Editing an antibody Fv against peptidyl-prolyl cis-trans isomerase C

The target, peptidyl-prolyl cis-trans isomerase C: MASKVRASHILVKTEAEAKAVLGNLRAGDDFATVAKKFSTCPSGKKGGDLGWFGKGMMVKEFEDAAFKAKVGEIVGPVKTKFGYHLIKVTETK

The starting Fv, with heavy (H:) and light (L:) chains each numbered sequentially: VH: EVTLKESGPALVKPTQTLTLTCTFSGFSDDVFSTLVGWIRQPPGKALEWLANIYYDDRKDYNPSLKNRLTISKDTSKNQVVLTMTNMDPVDTATYYCARREPFEGFVWGQGTMVTVSS VL: DIQMTQSPSSLSASVGDRVTITCLASEDVYENVAWYQQKPGKAPKLLIYAADVLKSGVPSRFSGSGSGTDYTLTISSLQPEDFATYYCQQYFDLPWTFGGGTKVEIK

All structures and binding effects described here come from computation rather than measurement.

1. L:Y30I replaces a CDR-L1 tyrosine that rests against target W52 and hydrogen-bonds to target K93. Carrying it, the binder is predicted to attach far less firmly. The mutant has no reliable placement, but isoleucine lacks both ring and hydroxyl, so probably neither contact is reproduced. The starting design remains the template, the best design so far, on which each mutant is built.

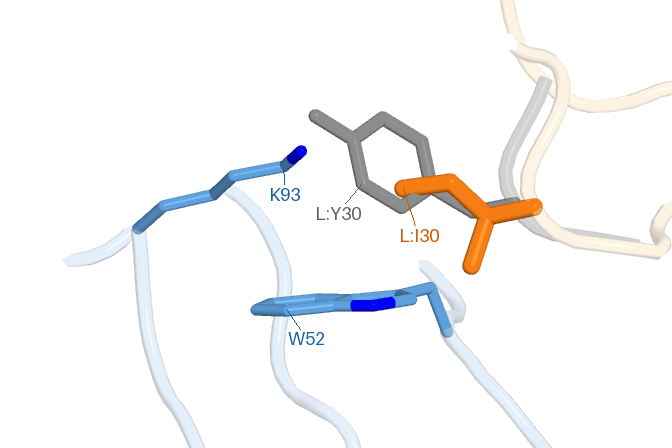
L:Y30I beside target W52 and K93, with the old side chain gray, the new one orange and target residues blue. Each close-up shows one of several predicted models, with close polar atoms joined by dashes; the discussion ignores those that don't recur across predictions.

2. H:P102L changes a CDR-H3 proline lying against target M58 and F82. The prediction flags a large affinity loss, and proline stays. No trustworthy complex emerges. Leucine is also hydrophobic, which suggests that proline's compact shape or its restraint on the backbone is what matters.

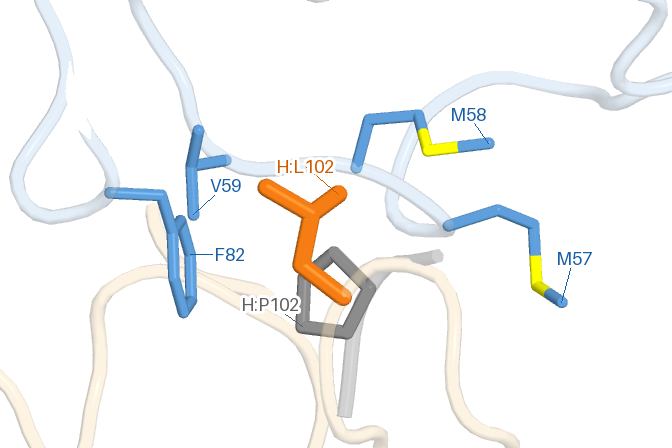
H:P102L near target M57, M58, V59 and F82.

3. H:Y55K+H:R99W alters a CDR-H2 tyrosine that lies on target helix residues K60 and E63, hydrogen-bonding to the latter, and a CDR-H3 arginine near the like-charged target K81. Once both edits are made, the computed interaction is undermined, and the template stands. The binding geometry is uncertain. Lost ring packing or tryptophan's bulk may outweigh any relief of repulsion.

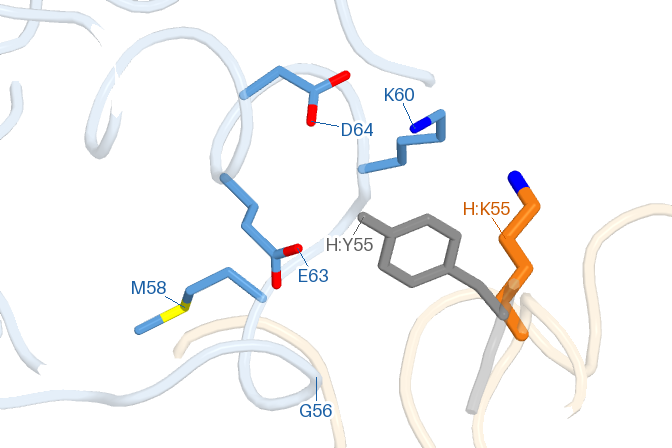
H:Y55K near target K60, E63 and D64.

4. H:E104Y+L:F92Y changes a CDR-H3 glutamate that grazes target P42 and a CDR-L3 phenylalanine that contacts target K4 and W52, its backbone hydrogen-bonding to K4. With this pair, the binder is expected to attach more firmly, and the mutant becomes the template. H:Y104 settles against target P42 and F82, while L:Y92 keeps the old contacts and adds a hydrogen bond to target K93. A ring on a nonpolar patch and a hydroxyl near a lysine could each help, but their shares cannot be separated.

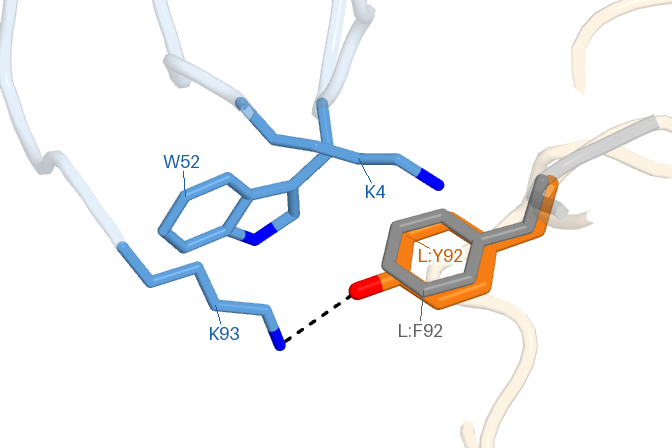
L:F92Y with target K4, W52 and K93.

5. H:Y55Q+H:F103Y edits the tyrosine on target K60 and E63, and a CDR-H3 phenylalanine nestled among target H9, L50, M58, F62, F82 and H85. A large predicted affinity loss is flagged, and neither edit is kept. The complex is poorly defined. Burying a hydroxyl in this largely nonpolar pocket may be costly, though losing the H:Y55 ring could also be responsible.

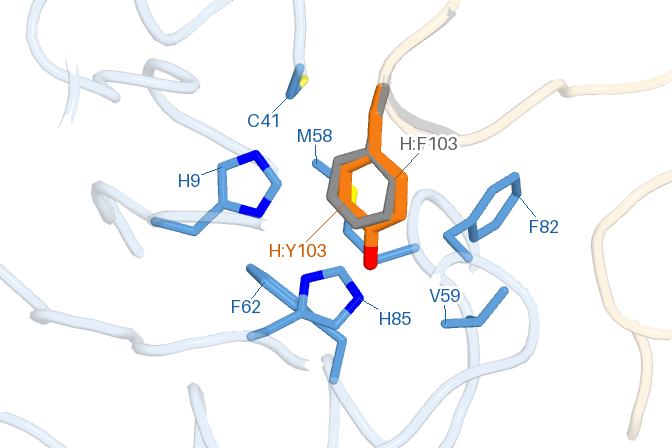
H:F103Y among target H9, M58, F62, F82 and H85.

6. H:V31I enlarges a CDR-H1 valine that has no consistent target contact. With the edit in place, the modelled interaction weakens, so valine stays. Isoleucine finds no stable partner on the target either, and the contacts do not explain the result.

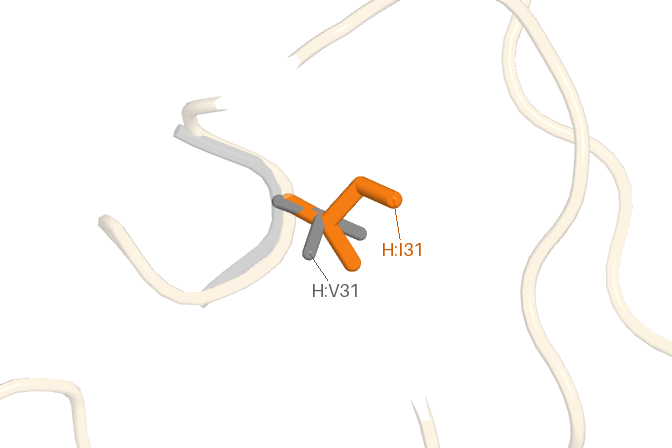
H:V31I, with no target residue close enough to draw.

7. H:Y54F removes the hydroxyl from a CDR-H2 tyrosine resting on target G56. This mutant is predicted to attach much less firmly and is set aside. It cannot be positioned with confidence. Since the ring survives, the hydroxyl seems important, although the template's contact with the target does not show why.

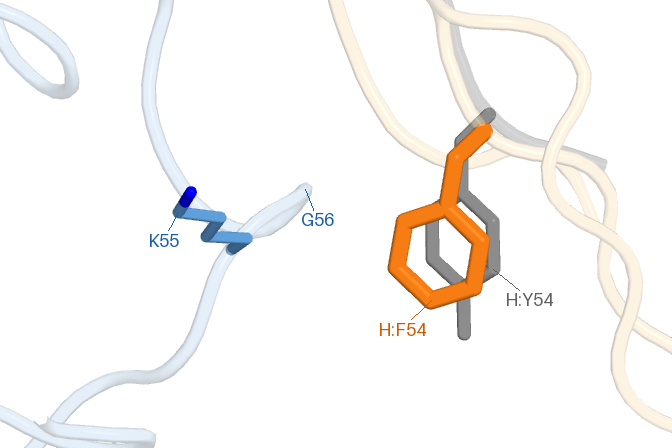
H:Y54F beside target K55 and G56.

8. H:L35F+L:Y92T changes a CDR-H1 leucine that skims target G56 and M57, and the tyrosine engaging target K4, W52 and K93. The computation flags an affinity loss, leaving the template unchanged. H:F35 presses on target G56 and M57, while H:T34 reaches target M58 and L:Y91 reaches target M57. L:T92, however, retains only the backbone hydrogen bond to target K4. Losing the tyrosine's side-chain contacts plausibly outweighs the new packing.

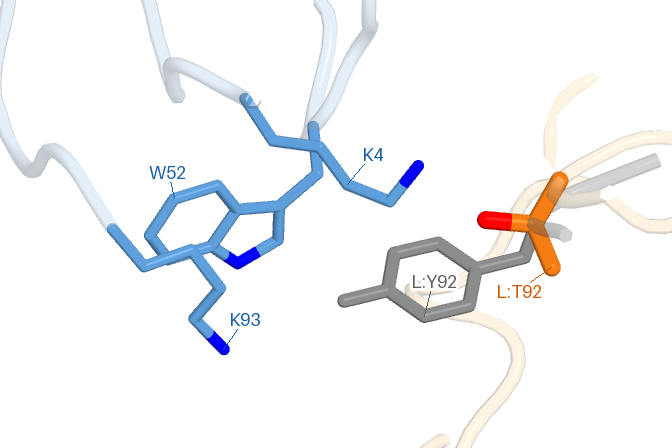
L:Y92T with target K4, W52 and K93.

9. L:D52G removes a CDR-L2 aspartate that touches target K46 and forms a salt bridge with it. Once it is made, the predicted interaction is roughly preserved, and the template keeps its aspartate. Glycine makes no lasting target contact, while L:Y91 gains one with target M57. That may compensate, or the bridge may be worth little because water competes for both charges.

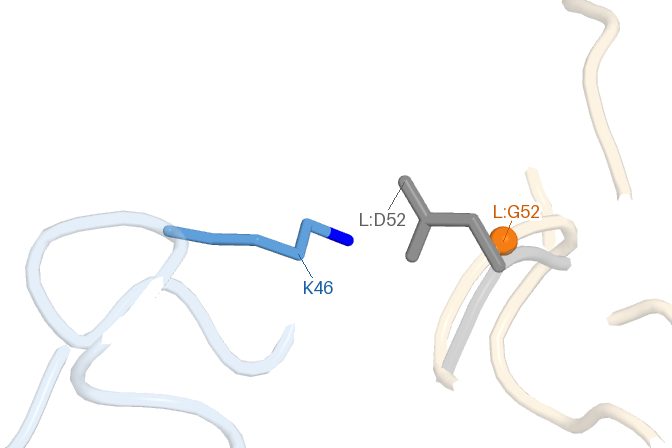
L:D52G beside target K46.

10. H:F103Q+H:Y104D replaces the pocket phenylalanine and its neighbor on target P42 and F82. Carrying both edits, the binder is expected to hold far less firmly, so neither is adopted. No dependable arrangement is found. Polar and charged groups probably substitute poorly for rings on these nonpolar surfaces.

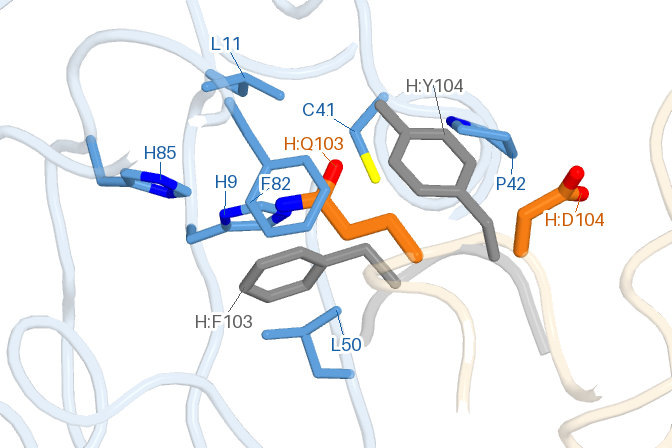
H:F103Q+H:Y104D laid onto the template's pose, near target H9, P42, L50, F82 and H85.

11. H:P102Q+L:N32L changes the proline on target M58 and F82, and a CDR-L1 asparagine that hydrogen-bonds to the backbone of target W52. The flag is a steep fall in predicted affinity, and the template stands. Placement is unreliable. Leucine's side chain cannot make that bond, and losing proline may hurt as it does in mutant 2.

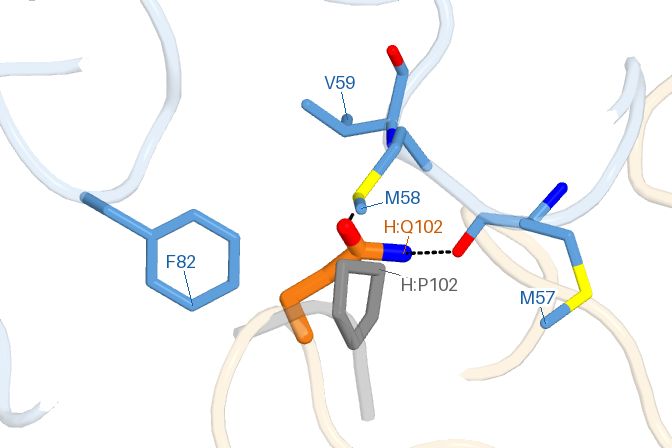
H:P102Q near target M57, M58, V59 and F82.

12. H:D30S+L:V53K edits a CDR-H1 aspartate just reaching target K81 and a CDR-L2 valine brushing target P42 and K46. After these edits, the computed interaction is severely undermined, and both are dropped. The new contacts cannot be trusted. Each edit makes the binder more positive near a target lysine, so unfavorable electrostatics is a reasonable guess.

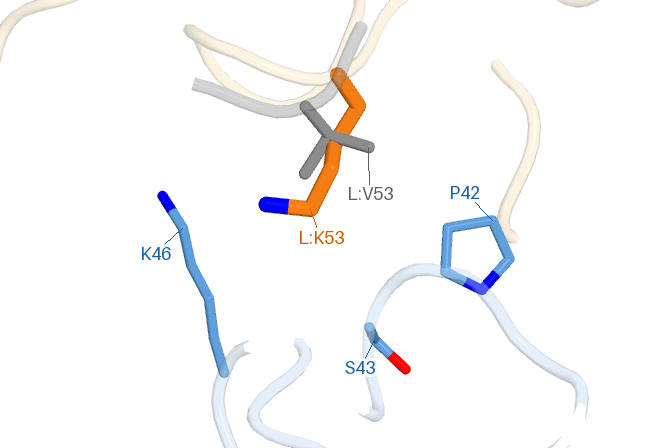
L:V53K near target P42, S43 and K46.

13. H:S33W replaces a CDR-H1 serine that hydrogen-bonds to target K81. With tryptophan here, the binder is predicted to attach far less firmly, so serine remains. No convincing bound structure results. The large indole probably sacrifices the bond and crowds a site suited to a small polar group.

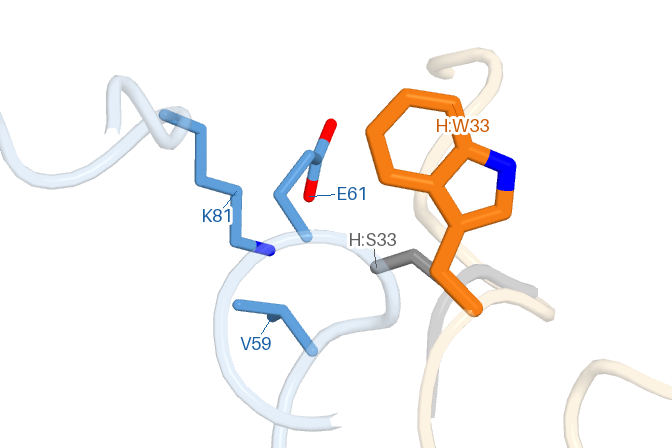
H:S33W near target V59, E61 and K81.

14. H:R58S shortens a CDR-H2 arginine in only glancing contact with target K55 and G56. The prediction flags a large affinity loss, and arginine stays. The mutant's position on the target is unresolved, and such slight original contacts do not explain so large an effect.

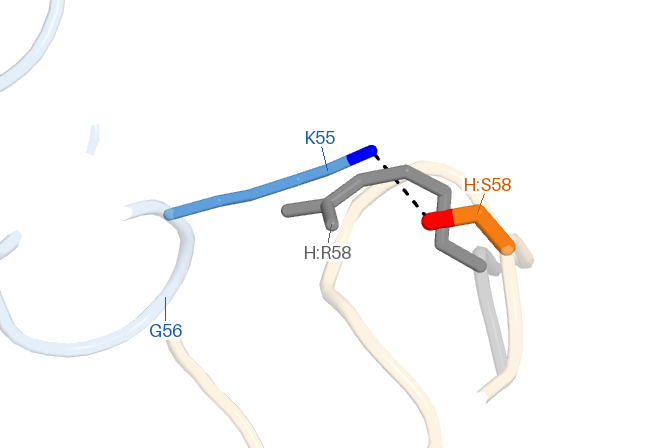
H:R58S beside target K55 and G56.

15. H:R100W changes a CDR-H3 arginine that lies against target M57 and hydrogen-bonds to its backbone. Once it is made, the modelled interaction is greatly strengthened, and this mutant becomes the template. Tryptophan keeps both contacts, and L:Y91 now meets target M57 too. The indole likely gives methionine a broader nonpolar surface while still donating a hydrogen bond. Shedding a positive charge at a lysine-rich site may also help.

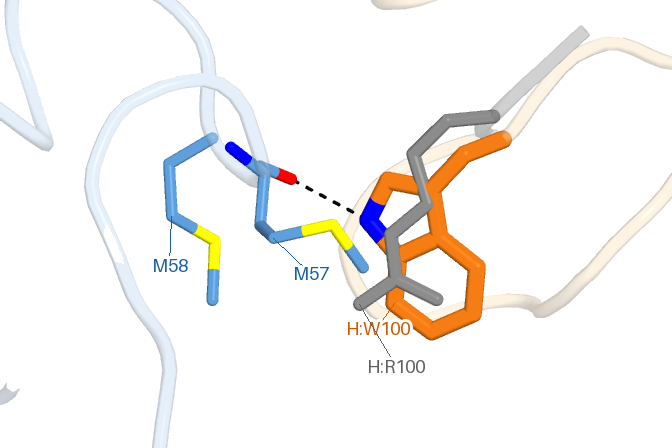
H:R100W with target M57 and M58.

16. H:R99K+H:Y104R edits the arginine near target K81 and the tyrosine on target P42 and F82. Carrying the pair, the binder is expected to attach less firmly, and the template stands. H:K99 has no persistent target contact, and H:R104 keeps target F82 but loses P42, although L:Y30 gains packing against target K93. Arginine probably covers the nonpolar patch less well than a ring, but H:R99K may contribute.

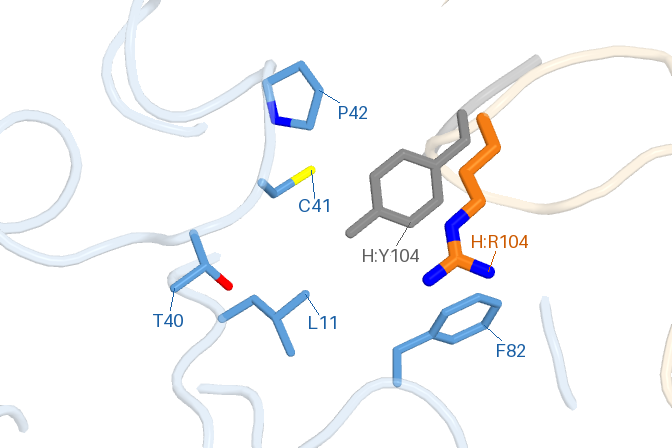
H:Y104R near target C41, P42 and F82.

17. H:S33F+H:T34W replaces the serine bonded to target K81 and a neighboring threonine that grazes target V59 and K81. A large computed affinity loss is flagged, so neither edit carries forward. H:F33 loses hold of the target, while H:W34 lies against target K81 and F82. Elsewhere, H:P102 gains packing with target V59, and L:V53 with target K46. As in mutant 13, replacing the small hydrogen-bonding serine is a likely cost.

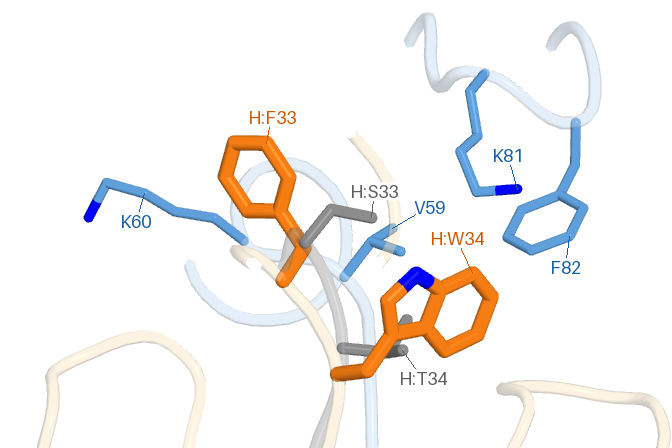
H:S33F+H:T34W near target V59, K60, K81 and F82.

18. H:R58S+H:Y104Q changes an arginine that, in this template, hydrogen-bonds to the backbone of target K55, and the tyrosine on target P42 and F82. With both made, the predicted interaction is sharply weakened, and the template is retained. H:S58 hydrogen-bonds to target K55, but H:Q104 has no regular partner. H:T34 gains packing with target V59, and H:L35 gains packing and a backbone hydrogen bond with target G56. Meanwhile H:S33 loses its bond to target K81, H:F103 its contact with target F62, and L:D52 its packing against target K46. These scattered changes suggest that the Fv shifts into a poorer fit.

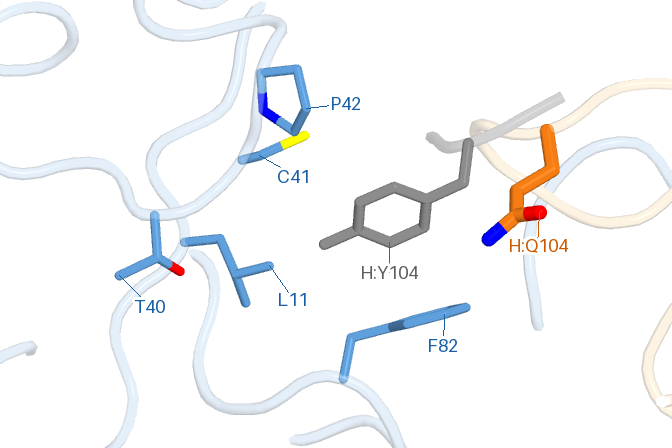
H:Y104Q near target C41, P42 and F82.

The best design is mutant 15, which carries H:R100W+H:E104Y+L:F92Y. Its interface is modelled with confidence, and it is predicted to bind far more strongly than the start.

Its sequence: VH: EVTLKESGPALVKPTQTLTLTCTFSGFSDDVFSTLVGWIRQPPGKALEWLANIYYDDRKDYNPSLKNRLTISKDTSKNQVVLTMTNMDPVDTATYYCARWEPFYGFVWGQGTMVTVSS VL: DIQMTQSPSSLSASVGDRVTITCLASEDVYENVAWYQQKPGKAPKLLIYAADVLKSGVPSRFSGSGSGTDYTLTISSLQPEDFATYYCQQYYDLPWTFGGGTKVEIK

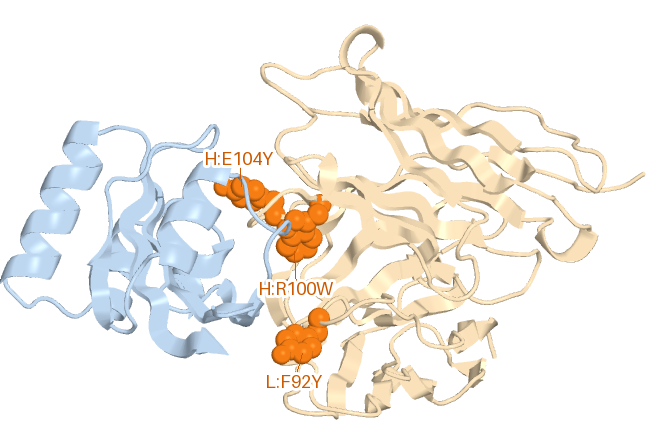
The whole final complex, with the target pale blue, the binder pale orange and the side chains that differ from the start as orange spheres.

For this target, the predictions favor an aromatic CDR-H3. H:F103 fills the largely nonpolar pocket, compact H:P102 sits on target M58 and F82, and H:W100 offers target M57 both packing and a hydrogen bond. H:Y104 covers target P42 and F82, though its value is inferred only from paired edits.

Around that core, they favor tyrosines at H:Y54, H:Y55, L:Y30 and L:Y92, a small hydrogen-bonding side chain at H:S33, and arginine at H:R58. L:N32 bonds to the target backbone, while L:Y91 and L:W96 help enclose target M57. L:D93 and L:D52 pair with target K4 and K46 respectively, although the latter bridge appears dispensable.

The predictions argue against replacing interface rings with smaller or charged groups, removing the proline, putting bulk at H:S33 or adding positive charge near target lysines. Extra contacts alone are a poor guide: the favored mutants add interactions while preserving the principal ones already there.